The binder studied here covers a mixed surface on a DivIVA domain-containing protein from Catellatospora. A largely nonpolar helical face runs through the site, with charged side chains around it and a neighbouring stretch of strand and loop. All structures and changes in binding described below come from computation, not from experiment.

Target sequence: MSPDFTVVLRGFDREEVDSLLAEFAEGRLSAEELTRVDLTVVLRGYDRVQVLEHLALLAATATAEPLAASRQQSFATVPFFAKGYDRAQVDALVARVAPVLAGGGGITADELERAAVDLARGGYDREQVDGWRAAVVRELRGRG

Starting binder sequence: MSKKRRKRLKRYLRKEYKKAKEAYPRAVELFDKLEKVAPISPEFRKRFLKSLEEDLKILDEALQ

The binder has two helices joined by a loop. At the start, its first helix lies along target Val49, Leu52, Glu53, Ala56, Ala59 and Ala60, its loop meets target Glu32 and Thr35, and its second helix reaches target Arg10, Phe12, Asp38 and Arg48. Every substitution is made in the binder, and each design is built on and compared with the working design, the best obtained up to that point.

## Design 1: Ala27Trp

Ala27Trp is predicted to bind worse than the starting binder. Ala27, in the first helix, only grazes target Leu52, and the variant cannot be placed on the target with confidence. The indole ring may be too bulky for this space.

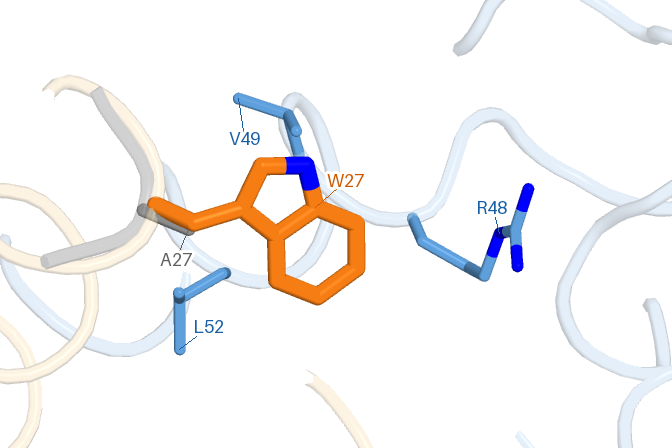
Ala27Trp overlaid on the earlier pose near target Arg48, Val49 and Leu52, with the old side chain in gray, the new one in orange and target residues in blue. These views use one predicted model apiece and draw its polar contacts as dashes; some don't hold up in repeat predictions, and the text doesn't count them.

## Design 2: Ala38Leu and Asp55Ile

Together, Ala38Leu and Asp55Ile underperform in silico. Ala38 in the loop has no consistent partner, whereas Asp55 in the second helix forms salt bridges with target Arg10 and Arg48. No reliable pose emerges. Losing the charge at 55 is a plausible cause, although the two substitutions cannot be separated.

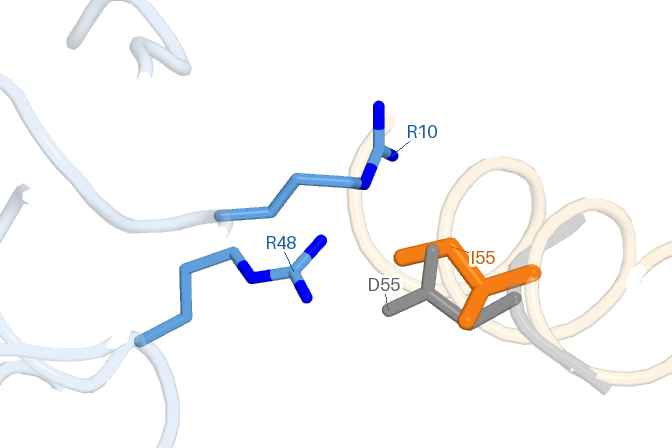
Asp55Ile overlaid on the earlier pose beside target Arg10 and Arg48.

## Design 3: Ala27Ile and Phe31Trp

The design with Ala27Ile and Phe31Trp is predicted to bind worse. Both first-helix positions face target Leu52, with Phe31 resting against it, and the variant's placement is uncertain. Enlarging both may crowd the approach to that leucine.

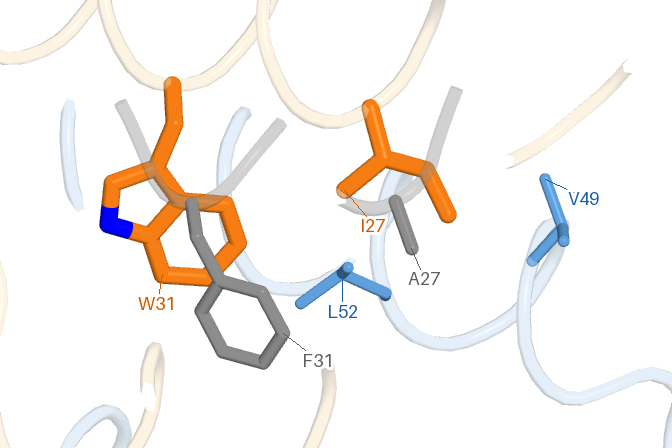
Ala27Ile and Phe31Trp near target Val49 and Leu52.

## Design 4: Pro39Ile and Phe48Tyr

Pro39Ile with Phe48Tyr underperforms in silico. Pro39 in the loop touches target Glu32 and makes a backbone hydrogen bond to Thr35, while Phe48 in the second helix sits among target Phe12, Arg48 and Leu52. The variant has no dependable pose. A more flexible loop or a hydroxyl in nonpolar surroundings could each be responsible.

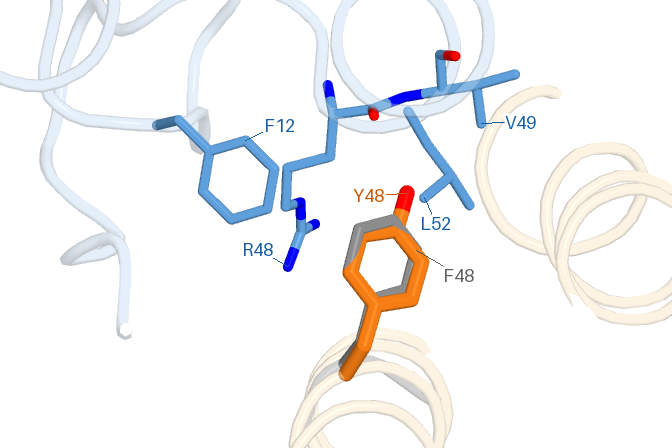
Phe48Tyr among target Phe12, Arg48, Val49 and Leu52.

## Design 5: Arg47His

Arg47His is predicted to bind about as well as the starting binder and is not retained. Arg47, in the second helix, forms a salt bridge with target Asp38, while the shorter histidine finds no lasting contact. That bridge therefore seems to contribute little.

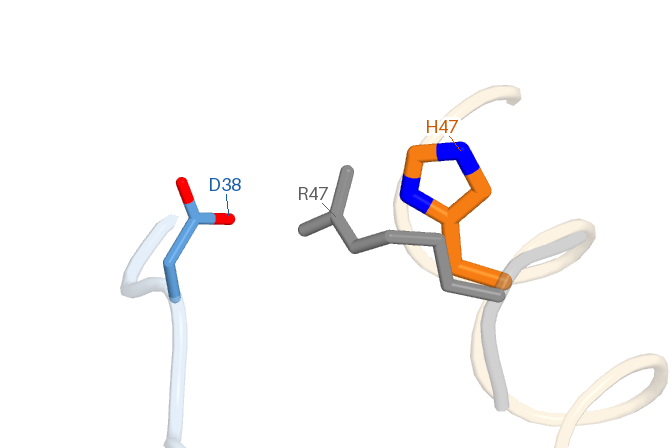
Arg47His beside target Asp38.

## Design 6: Leu34Phe

Leu34Phe outperforms the starting binder in silico and becomes the working design. Leu34, in the first helix, contacts target Ala56; phenylalanine keeps this contact and extends to Leu57 and Ala60. Binder Ala38 also settles against target Ala59. The small target alanines probably leave a shallow nonpolar surface that a flat ring covers more fully.

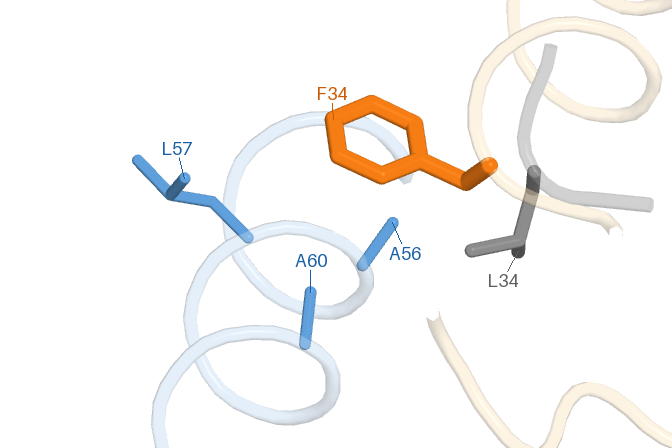
Leu34Phe near target Ala56, Leu57 and Ala60, with the old binder overlaid on the new pose.

## Design 7: Lys15Arg and Ala38Val

With Lys15Arg and Ala38Val, the design is predicted to bind far better, and both are carried forward. Position 15, in the first helix, has no regular target contact with either residue. Ala38 lies against target Ala59 and Ala60, whereas Val38 meets Ala31 and Glu32. Binder Phe34 trades target Leu57 and Ala60 for Thr35, Leu52 and Leu55, and the backbone hydrogen bond of binder Pro39 is lost. Repacking around the valine may explain the gain, but neither substitution is tested alone.

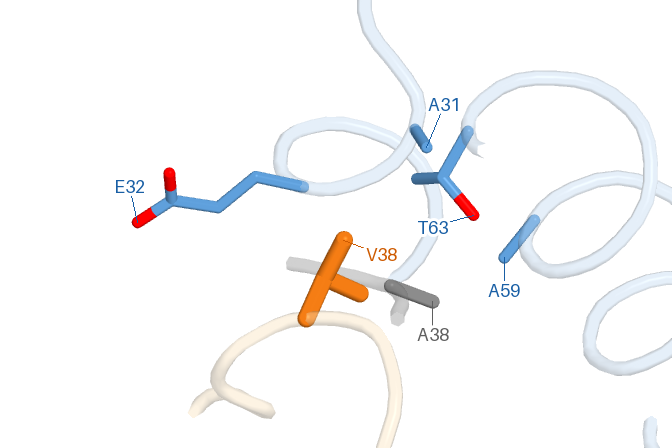
Ala38Val near target Ala31, Glu32, Ala59 and Thr63, with the old binder overlaid on the new pose.

## Design 8: Arg47Tyr and Phe48Ala

Combining Arg47Tyr and Phe48Ala gives a design predicted to bind far worse. Tyr47 exchanges the salt bridge to target Asp38 for contacts with Thr40 and Val41, including a hydrogen bond to the Val41 backbone. Phe48 nestles among target Phe12, Arg48, Val49 and Leu52, but alanine merely brushes Phe12. Binder Val37 also leaves target Ala59 and Ala60. Removing the ring probably costs more than the tyrosine returns, though the effects are confounded.

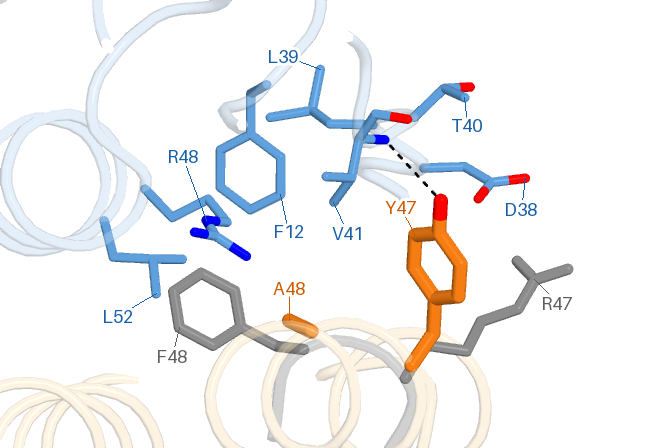
Arg47Tyr and Phe48Ala near target Phe12, Asp38, Thr40, Val41, Arg48 and Leu52.

## Design 9: Phe34Trp

Phe34Trp underperforms in silico. Tryptophan keeps the contacts with target Thr35, Leu52, Leu55, Ala56 and Ala59 and adds Leu34, while binder Val37 loses target Ala59. The larger ring may push its neighbour away, which would make phenylalanine the best fit of the sizes tried.

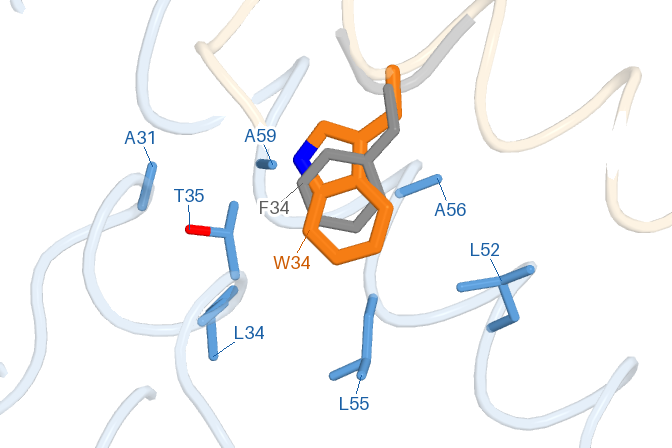
Phe34Trp among target Leu34, Thr35, Leu52, Leu55, Ala56 and Ala59.

## Design 10: Tyr12Phe

Tyr12Phe leaves predicted binding essentially unchanged, so the working design keeps tyrosine. Neither ring, in the first helix, makes a persistent target contact, and the hydroxyl appears to matter little in this pose.

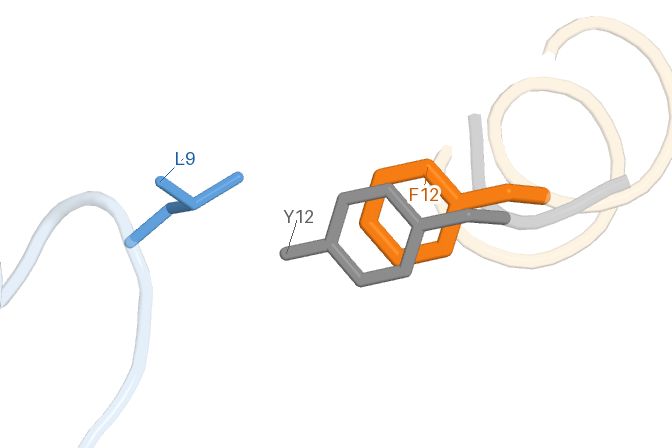
Tyr12Phe with target Leu9.

## Design 11: Asp55Glu

Asp55Glu is predicted to bind far worse. Aspartate bridges target Arg10 and Arg48; glutamate keeps the bridge to Arg48 but simply lies against Arg10. Binder Glu54 loses its own salt bridge to target Arg10 as well. Since the charge is conserved, the extra methylene presumably puts the carboxylate out of register with the arginines.

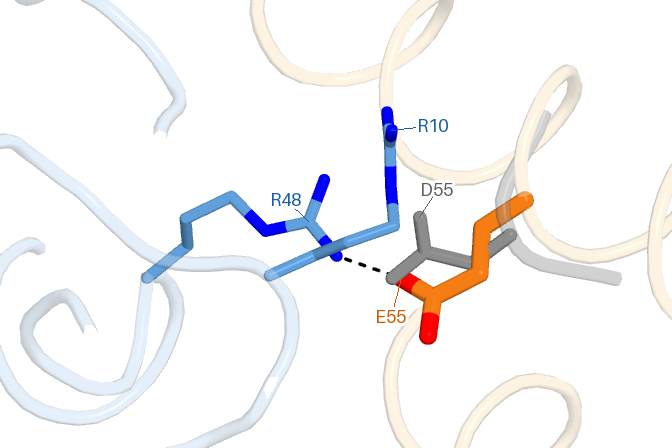
Asp55Glu beside target Arg10 and Arg48.

## Design 12: Arg26Glu and Leu30Phe

Arg26Glu and Leu30Phe together underperform by a wide margin in silico. In the first helix, Arg26 touches target Val49 and pairs with Glu53, and Leu30 lies against target Leu52 and Glu53. The variant yields no trustworthy pose. Repulsion between glutamates, crowding by the ring, or both could account for this.

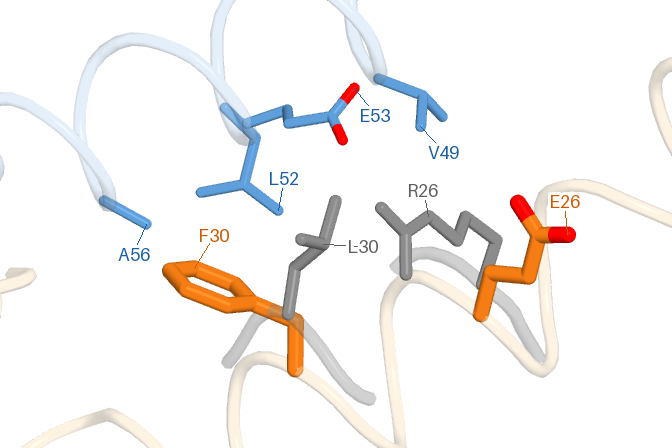
Arg26Glu and Leu30Phe overlaid on the earlier pose near target Val49, Leu52, Glu53 and Ala56.

## Design 13: Tyr12Phe and Phe44Tyr

The pair Tyr12Phe and Phe44Tyr is predicted to bind worse. Phe12 just reaches target Leu9, and Tyr44, in the second helix, touches target Thr35 as phenylalanine does. Elsewhere, binder Ser41 loses a backbone hydrogen bond to target Thr35, Phe48 loses target Val49, and Glu54 loses its bridge to target Arg10. Because Tyr12Phe alone is neutral, the added hydroxyl at 44 is the likelier cause.

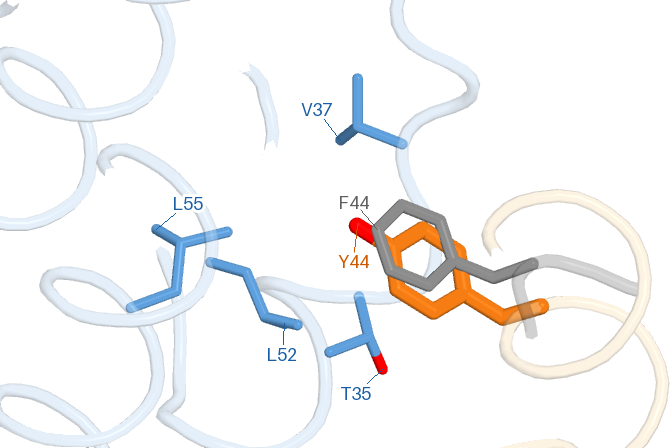
Phe44Tyr near target Thr35, Val37, Leu52 and Leu55.

## Design 14: Leu30Val and Phe44Val

Leu30Val with Phe44Val outperforms the working design in silico and replaces it. Val30 keeps the leucine's contacts with target Leu52 and Glu53, while position 44 moves from target Thr35 to Arg36 and Val37. The binder shifts on the target, bringing its Tyr12 and Glu16 against target Leu9, with Glu16 hydrogen bonding to that residue's backbone. In exchange, binder Arg26 loses its bridge to target Glu53, and Phe34 leaves target Thr35 and Leu52. The smaller side chains seem to permit a different seating.

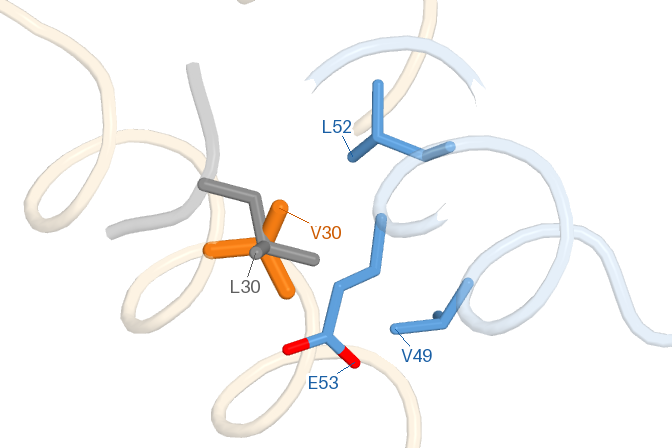
Leu30Val near target Val49, Leu52 and Glu53.

## Design 15: Val44Phe and Ile58Met

Val44Phe and Ile58Met, made together, are predicted to bind worse. Phe44 contacts target Leu52 instead of Arg36 and Val37. In the second helix, Met58 skims target Arg10, where isoleucine has no stable contact. Binder Ile40 loses target Thr35 and Phe48 loses target Val37, suggesting that the ring disturbs nearby packing.

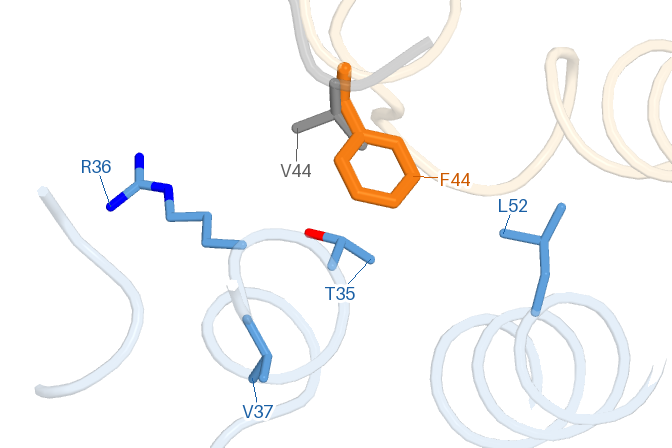
Val44Phe near target Thr35, Arg36, Val37 and Leu52.

## Design 16: Tyr12Phe and Val44Phe

Tyr12Phe combined with Val44Phe is predicted to bind far worse. Phe12 keeps the contact with target Leu9. Phe44 again turns from target Arg36 and Val37 to Leu52, and binder Phe48 loses target Val37, although Pro39 regains its backbone hydrogen bond to target Thr35. The contacts do not explain why the penalty is so large.

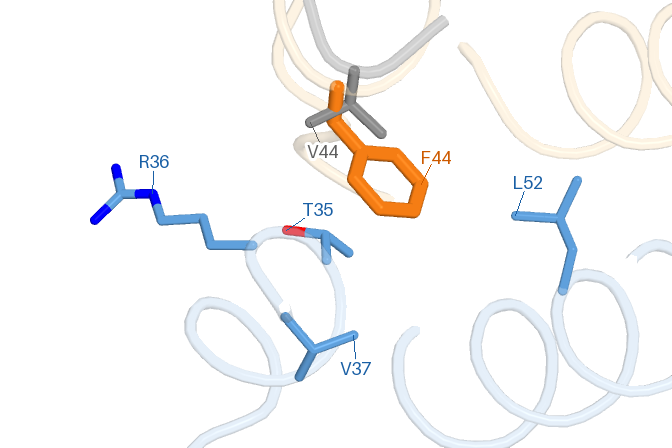
Val44Phe with target Thr35, Arg36, Val37 and Leu52.

## Design 17: Val30Leu

In silico, Val30Leu underperforms the working design by a large margin. Leucine touches the same target residues, Leu52 and Glu53, but the pose moves. Binder Arg26 recovers its bridge to target Glu53 and Phe34 returns to target Thr35 and Leu52, while binder Tyr12 and Glu16 lose target Leu9. The short side chain at 30 thus appears to let the first helix reach Leu9.

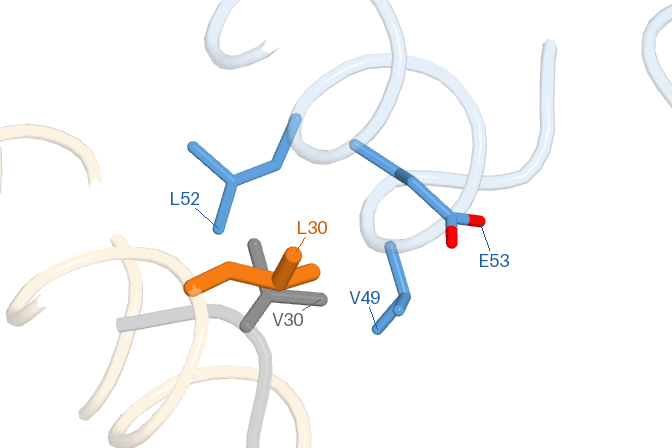
Val30Leu near target Val49, Leu52 and Glu53.

## Design 18: Val44Phe

On its own, Val44Phe is predicted to bind worse. The ring gives up target Arg36 and Val37 for a faint touch on Leu52, while binder Ile40 loses target Thr35 and Phe48 loses target Val37. Valine probably suits this space by letting its neighbours approach. With design 17, this indicates that each valine helps when the other is present.

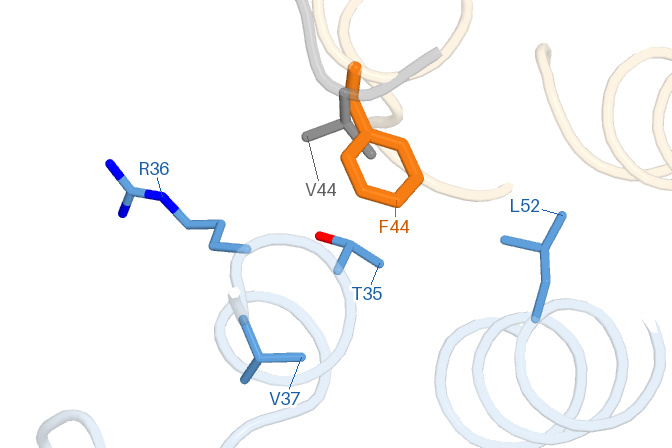
Val44Phe beside target Thr35, Arg36, Val37 and Leu52.

## The final design

Design 14 is the best overall and is predicted to bind far better than the starting binder, with a confidently modelled interface. It carries Lys15Arg, Leu30Val, Leu34Phe, Ala38Val and Phe44Val.

Final binder sequence: MSKKRRKRLKRYLRREYKKAKEAYPRAVEVFDKFEKVVPISPEVRKRFLKSLEEDLKILDEALQ

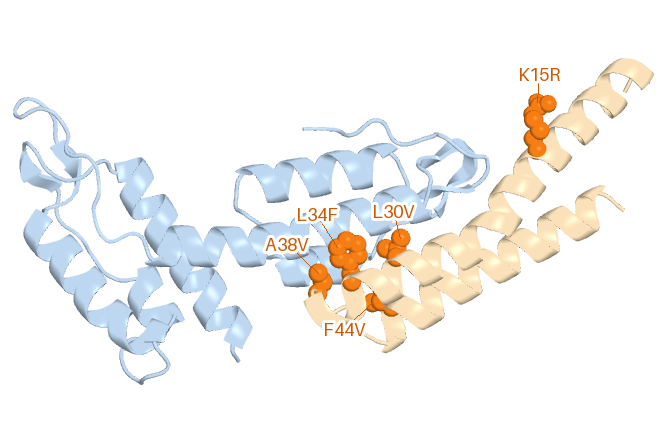
The final complex, with the target in pale blue, the binder in pale orange and side chains that differ from the start as orange spheres.

## What the target asks of a binder

The predictions favor nonpolar side chains of closely matched size. Phenylalanine at binder position 34 covers target Ala56, Leu57 and Ala60, and at 48 it sits among target Phe12, Val37, Arg48, Val49 and Leu52. Valine is favored at 30, against target Leu52 and Glu53, and at 44, against target Arg36 and Val37. Binder Val38, introduced alongside Arg15, meets target Thr35, Ala59 and Ala60 in the final pose.

Around this core, the models favor aspartate at 55, paired with target Arg10 and Arg48, and a pose in which binder Tyr12 and Glu16 reach target Leu9. Binder Arg26 and Lys33 complement target Asp47 and Glu53 respectively, though neither is tested alone.

The predictions argue against tryptophan at 27 or 34, glutamate at 55, and larger residues in place of the valines at 30 and 44. Evidence from paired substitutions also cautions against enlarging Phe31, replacing Phe48 or reversing the charge at 26.